# Designing a nanobody against a ribonuclease P protein

The target was the protein component of ribonuclease P from Planctomycetia, possibly a single domain of it. Ribonuclease P trims the 5′ ends of precursor tRNAs. The binder was a nanobody of 117 residues.

Target sequence: MVDPTSHRFGREKRIRKRAEFDRVYQSNVYVADEVLVVRGCRGETTRLGLSVSRKVGNAVERNRWKRRIREVFRLAYDRLPQGLDLVVRPRKGATCDFDLIASSLPLLAQRIARHLERTDG

Starting nanobody: QVQLQESGGGLVQPGGSLRLSCAASGSTDGIVSMGWYRQAPGKQRELVAAIYTIGFTLYADSVKGRFTISRDNAKNTVYLQMNSLKPEDTAVYYCTAKFWRSPSKYWGQGTQVTVSS

Predicted starting complex, target first:
């Protein structure tokens, strides 16, 4: 191990199982801006699930969205609220632009956290 | 409609430091990120550093550990602290701003940084 400060997107930070996605959707907590829709519920750590439908484009465009959202998540991880399972979806018609995603995801995650605090209290 | 005004460039010896400033004025609502690009003679513009909503930052590999970007939210001003400057940092440095609804970045006029003995 040669990089103790690596910001790699490991498997433990991914939502993989259908039941995990379903729990996030069942929370009915979501926020959106012009670029992304983010749904969330509480979890043990902060993890990312992706929901990139065929409506946003062909396979190349969908993979570009997935790659850029993952990169932003990885790079911003230390700035994200912890303890959230987040499912992220591009808005239909949104531009797949790194700077826009990098401004959107951390802010929307904070809004999810605030929403959950209000519903818990 | 947004105006970006850079300052702080100049001539400095290797190992020296400079601080660049960029003030955004005019129609600043909707800025999602600000940053710095640079262009050396005969080369393409390259990202140096960017700062996004909530203070998230990015740096080019060539400047990590030497340059620090920061923002004064009250003044819509970003700064680039450049330490341990090298001759290869010689370039025109451009301030940029990105808006939510804009397909392209806005650019300042540029400020020259020259690192030489």

The site was largely helical, comprising the target's Leu75, Ala76, Arg79 and much of the stretch from Phe98 to Gln110, with loop residues including Asp33, Glu34, Val35 and Asp97 alongside. The nanobody met it with all three of its binding loops, CDR1, CDR2 and CDR3. Residues are numbered sequentially along each chain, not by an antibody scheme.

All structures and outcomes here came from computation, and no affinity was measured.

## Trial 1: Phenylalanine 99 to tyrosine

With phenylalanine 99 changed to tyrosine in the binder's CDR3, the complex was predicted to be less stable. Phe99 had only grazed the target's Leu100, yet the variant could not be placed reliably on the target. So slight a contact did not explain the loss, and the starting design remained the running best.

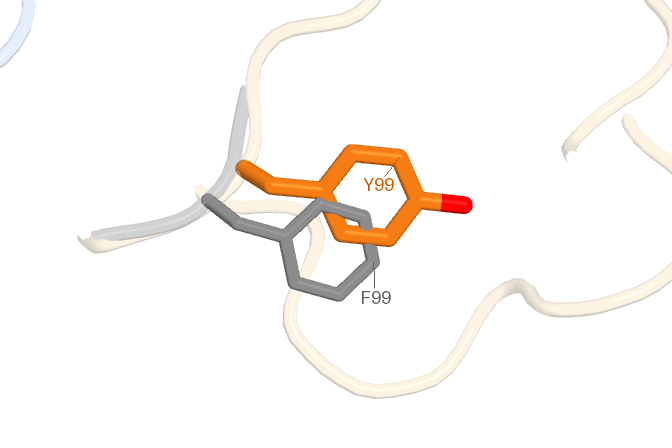
Phenylalanine 99 to tyrosine, with the old side chain gray and the new one orange; target residues, blue in these close-ups, are too distant to appear here. Dashes in these pictures mark polar contacts in a single prediction; the text goes by what most predictions agree on, which may be fewer bonds.

## Trial 2: Phenylalanine 56 to arginine

Against the running best, the phenylalanine 56 to arginine variant was predicted to bind more weakly. In CDR2, Phe56 had rested against the target's Leu75, Ala76 and Ala102, whereas arginine left the binding geometry uncertain. This nonpolar patch probably offered little to compensate a charged group for losing its surrounding water.

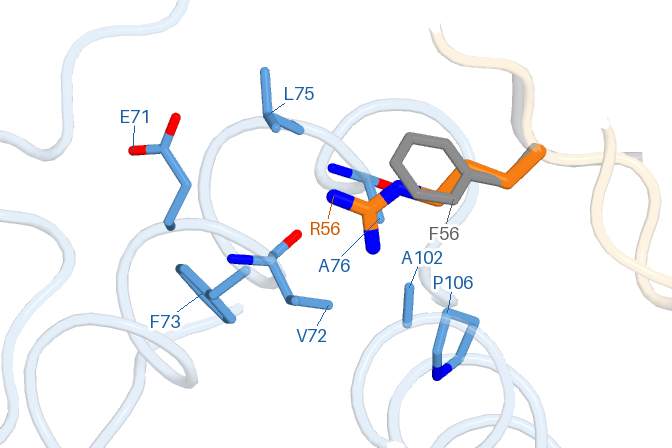
Phenylalanine 56 to arginine, laid onto the earlier design's pose, near the target's Leu75, Ala76 and Ala102.

## Trial 3: Isoleucine 54 to leucine

Changing isoleucine 54 to leucine in CDR2 was computed to be favorable for binding. The backbone hydrogen bond to the target's Arg79 survived, while the side chain exchanged contact with Gln110 for contact with Pro106 and Leu107. Leucine branches one carbon farther from the backbone, which may have helped it fit these nonpolar partners. The variant became the running best.

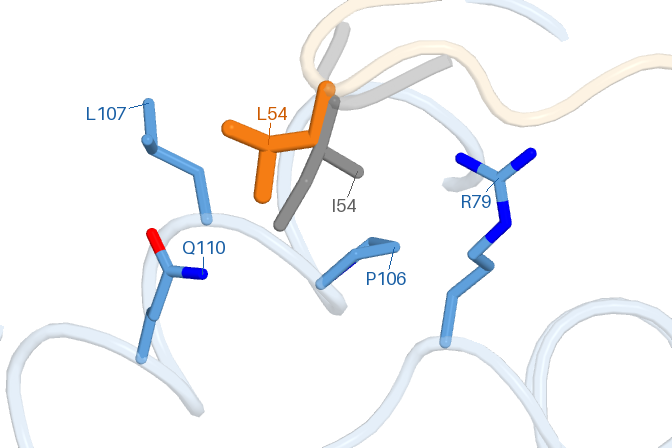
Isoleucine 54 to leucine, with the target's Arg79, Pro106, Leu107 and Gln110.

## Trial 4: Lysine 105 to arginine

Once the binder acquired the lysine 105 to arginine substitution, the modelled complex was far less stable. Lys105, in CDR3, had formed a salt bridge with the target's Asp99, but no dependable arrangement emerged with arginine. Since the charge was unchanged, the broader guanidinium group may have been a poor fit.

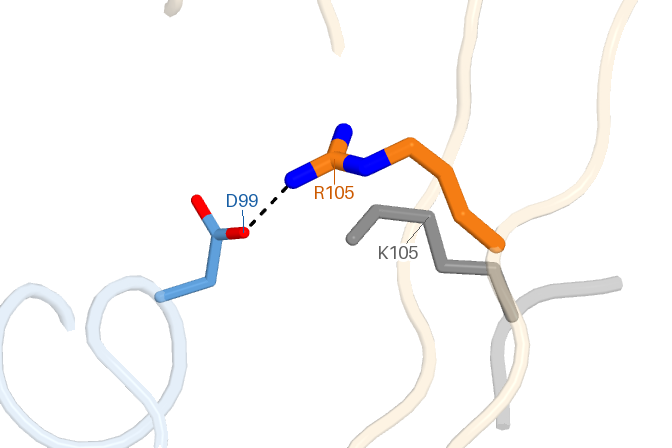
Lysine 105 to arginine, beside the target's Asp99.

## Trial 5: Phenylalanine 56 to glutamate

The phenylalanine 56 to glutamate variant was expected to bind far more weakly than the running best. The ring's contacts with the target's Leu75, Ala76 and Ala102 gave way to an unresolved binding mode. With both signs of charge now disfavored, the likely problem was replacing a hydrophobic ring with a group that prefers water.

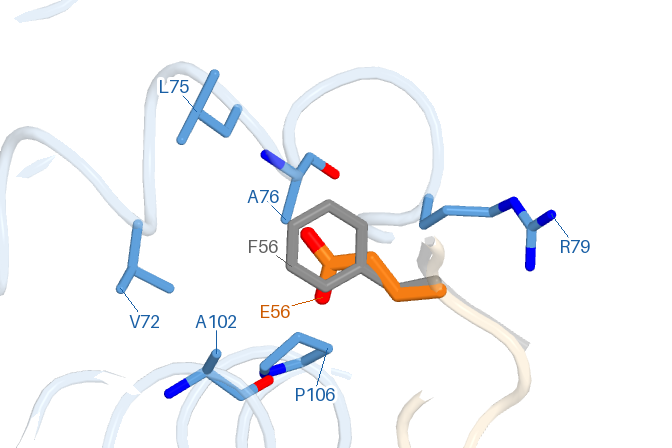
Phenylalanine 56 to glutamate, laid onto the earlier design's pose, near the target's Leu75, Ala76, Arg79 and Ala102.

## Trial 6: Tyrosine 52 to isoleucine

Tyrosine 52 to isoleucine was evaluated next, and the prediction was strongly unfavorable. Tyr52, in CDR2, had hydrogen-bonded to the target's Asp99 while lying against that residue and Ala102. The variant had no trustworthy placement. Isoleucine lacks both the flat ring and the hydroxyl, and either loss could have mattered.

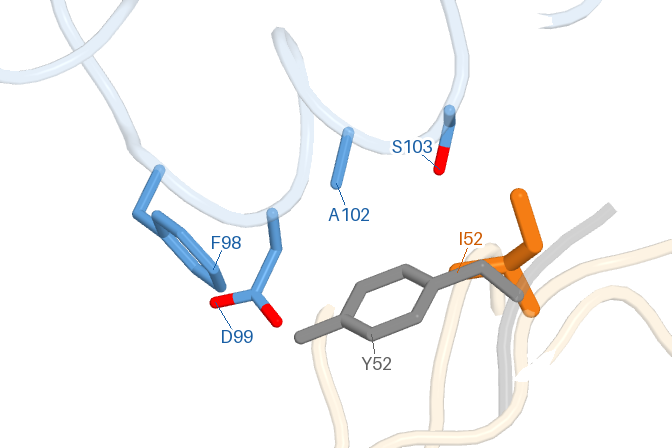
Tyrosine 52 to isoleucine, with the target's Phe98, Asp99, Ala102 and Ser103.

## Trial 7: Threonine 53 to alanine

With threonine 53 changed to alanine in CDR2, the predicted complex was far more stable. Thr53 had hydrogen-bonded to the backbone of the target's Ser103. Ala53 made a backbone hydrogen bond with the same residue and nestled against both Ser103 and Leu107, while the binder's Leu54 gained contact with the target's Gln110. The smaller side chain apparently let the loop settle closer to the helix. This substitution was carried forward.

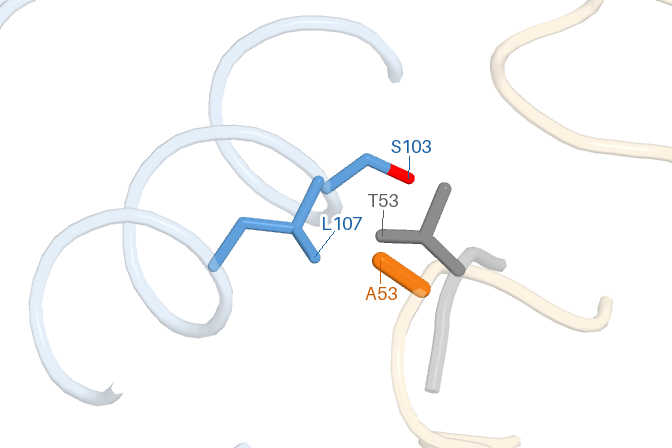
Threonine 53 to alanine, with the target's Ser103 and Leu107.

## Trial 8: Arginine 101 to threonine

Compared with the running best, the arginine 101 to threonine variant bound more weakly in the prediction. Arg101, in CDR3, had formed a salt bridge with the target's Glu34, whereas the short, neutral threonine held no lasting contact. The binder's Ala53 also lost its hydrogen bond to Ser103. A new salt bridge from the binder's Lys98 to the target's Asp99 evidently did not compensate.

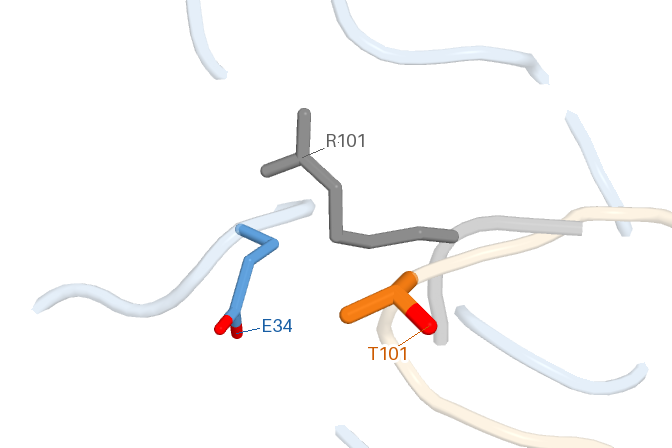
Arginine 101 to threonine, near the target's Glu34.

## Trial 9: Phenylalanine 56 to glutamate

Phenylalanine 56 to glutamate, now tested in a binder carrying Ala53, was computed to be strongly unfavorable. Phe56 had still covered the target's Leu75, Ala76 and Ala102, and glutamate again left the complex poorly defined. The improvement elsewhere in CDR2 had not made the ring dispensable.

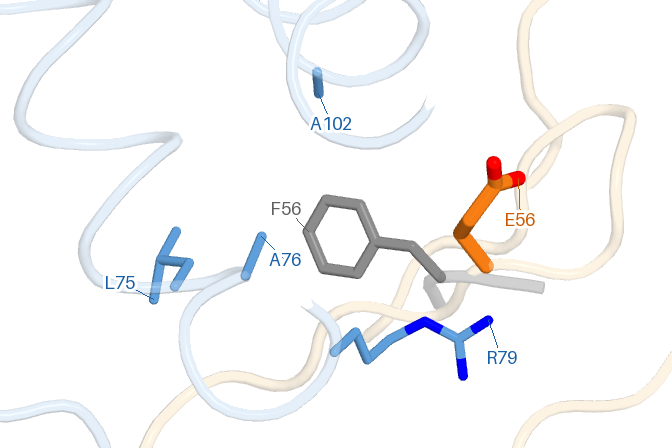
Phenylalanine 56 to glutamate, with the target's Leu75, Ala76, Arg79 and Ala102.

## Trial 10: Glycine 55 to aspartate

When the binder acquired the glycine 55 to aspartate substitution, the complex was predicted to be more stable. Both residues made a backbone hydrogen bond with the target's Arg79, and elsewhere the binder's Lys98 lost its packing against the target's Asp99. These contacts did not account for the gain. A negative charge in CDR2 near Arg79 may have helped, although no salt bridge appeared. The variant became the running best.

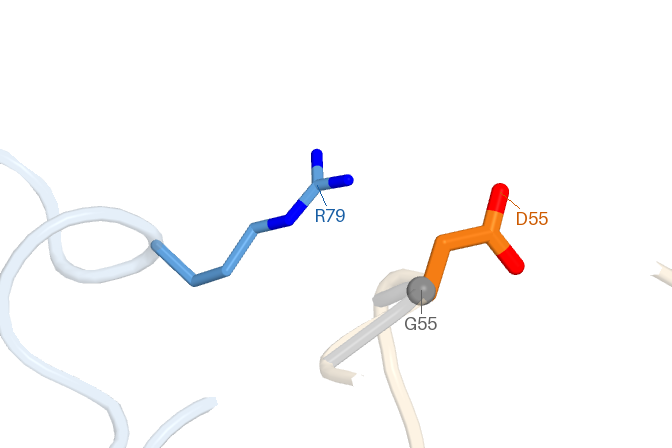
Glycine 55 to aspartate, beside the target's Arg79.

## Trial 11: Tyrosine 52 to histidine

The tyrosine 52 to histidine variant was modelled as a weaker binder than the running best. Histidine preserved the hydrogen bond to the target's Asp99 and the packing against Asp99, Ala102 and Ser103, but the binder's Trp100 lost touch with the target's Leu100. The penalty was milder than with isoleucine, suggesting that a smaller hydrogen-bonding ring could do part of tyrosine's job.

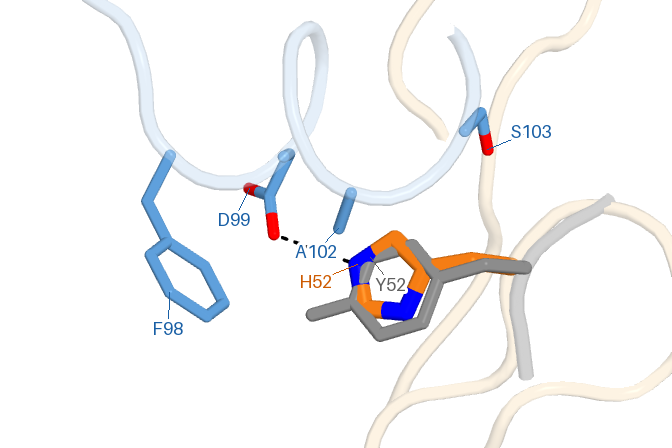
Tyrosine 52 to histidine, with the target's Phe98, Asp99, Ala102 and Ser103.

## Trial 12: Tryptophan 100 to histidine

For tryptophan 100 to histidine in CDR3, the computed effect on binding was unfavorable. The large indole had spanned the target's Val35, Leu100, Ser103 and Ser104, whereas histidine only hydrogen-bonded to Glu34. The binder's Val32 also lost contact with the target's Leu100, Tyr52 its packing against Ser103, and Ala53 its hydrogen bond there. Although the binder's Lys98 gained packing and a salt bridge with the target's Asp99, polar contacts seemed a poor exchange for the indole's broad surface.

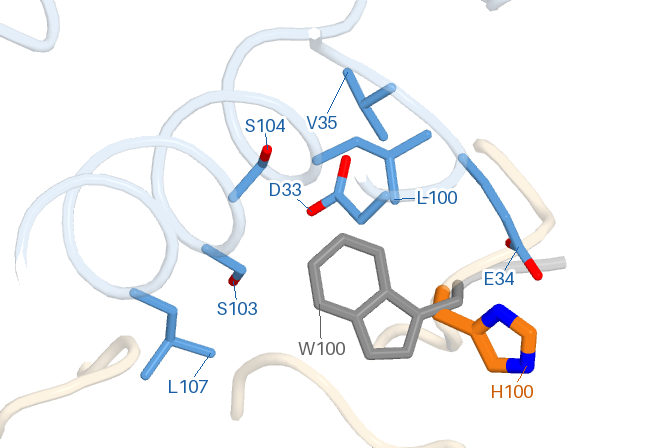
Tryptophan 100 to histidine, with the target's Glu34, Val35, Leu100, Ser103 and Ser104.

## Trial 13: Valine 32 to alanine

With valine 32 changed to alanine in CDR1, the complex was expected to be more stable. Alanine gave up valine's contact with the target's Leu100 but kept the backbone hydrogen bond to Ser103. Meanwhile, the binder's Trp100 reached the target's Leu107, and its Lys98 regained packing against the target's Asp99. Removing bulk from CDR1 may have allowed CDR3 to seat better. The substitution was kept.

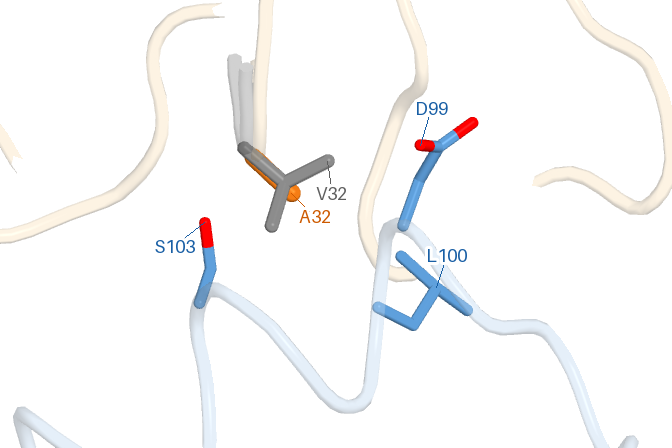
Valine 32 to alanine, with the target's Asp99, Leu100 and Ser103.

## Trial 14: Aspartate 55 to glutamate

The aspartate 55 to glutamate variant and the running best were predicted to bind about equally well. By this stage Asp55 only brushed the target's Arg79, and Glu55 made a backbone hydrogen bond with it. The tie suggested that the length of the acidic side chain mattered little, and Asp55 stayed.

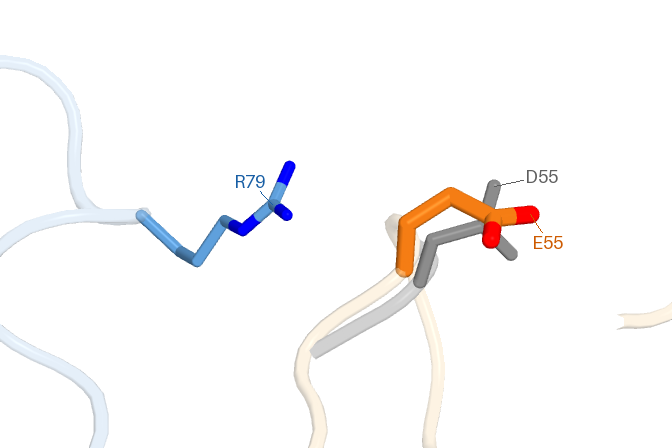
Aspartate 55 to glutamate, beside the target's Arg79.

## Trial 15: Phenylalanine 56 to aspartate

Phenylalanine 56 to aspartate was evaluated, and the predicted effect was strongly unfavorable. The ring had by now been in contact with the target's Arg79 as well as Leu75, Ala76 and Ala102. Aspartate yielded no convincing complex despite the nearby positive charge, again pointing to a need for hydrophobic cover.

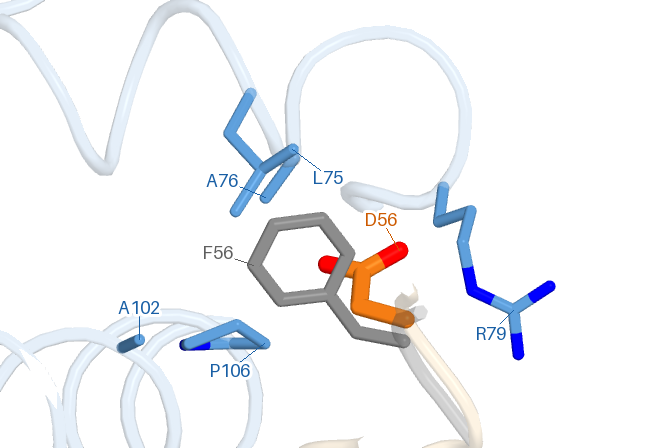
Phenylalanine 56 to aspartate, with the target's Leu75, Ala76, Arg79 and Ala102.

## Trial 16: Serine 33 to tyrosine

After serine 33 was changed to tyrosine in CDR1, the modelled complex was less stable. Ser33 had made only marginal contact with the target's Asp99 and Ser103. Tyrosine hydrogen-bonded to Asp99 and leaned against it, while the binder's Lys98 shifted its packing from the target's Asp99 to Asp97. The ring may have crowded an already well-served residue, so the running best stood.

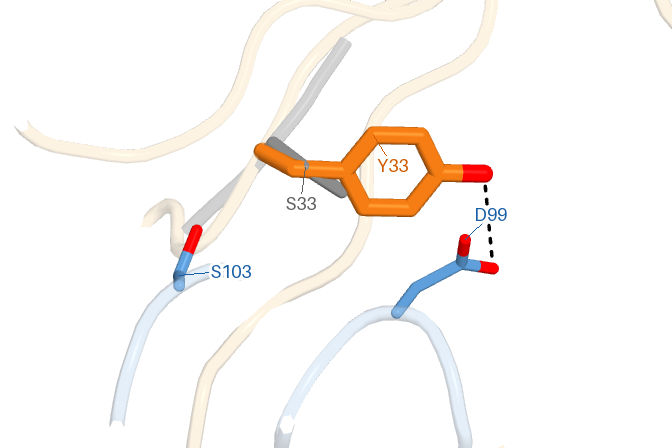
Serine 33 to tyrosine, with the target's Asp99 and Ser103.

## The final design

The best design overall emerged in trial 13 and carried four substitutions: valine 32 to alanine, threonine 53 to alanine, isoleucine 54 to leucine and glycine 55 to aspartate. It was predicted to bind far better than the starting nanobody, with a confidently modelled interface.

Final nanobody: QVQLQESGGGLVQPGGSLRLSCAASGSTDGIASMGWYRQAPGKQRELVAAIYALDFTLYADSVKGRFTISRDNAKNTVYLQMNSLKPEDTAVYYCTAKFWRSPSKYWGQGTQVTVSS

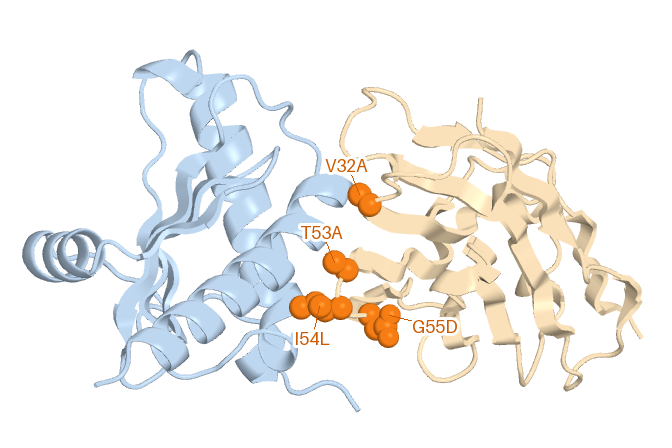
The final complex, with the target pale blue, the binder pale orange and the side chains that differ from the start as orange spheres.

## What the target wants from a binder

The predictions favored hydrophobic cover for the target's nonpolar surfaces: Phe56 over Leu75, Ala76 and Ala102, Leu54 against Pro106 and Leu107, and Trp100 across Val35, Leu100 and the neighboring helix surface. The binder's Leu58 also contacted the target's Leu75 and Phe98, though it was never varied. Small alanines were preferred at binder positions 32 and 53, both making backbone hydrogen bonds with the target's Ser103.

The target's acidic residues were met by specific partners: Asp99 by Tyr52 and Lys105, Glu34 by Arg101, and Asp97 by the untested Lys98. Near the target's Arg79, either acidic residue served at binder position 55.

The predictions argued against charge at binder position 56, smaller replacements for Tyr52 or Trp100, a short neutral residue at 101, and a bulky ring at 33. Even conservative changes, arginine for Lys105 and tyrosine for Phe99, were disfavored.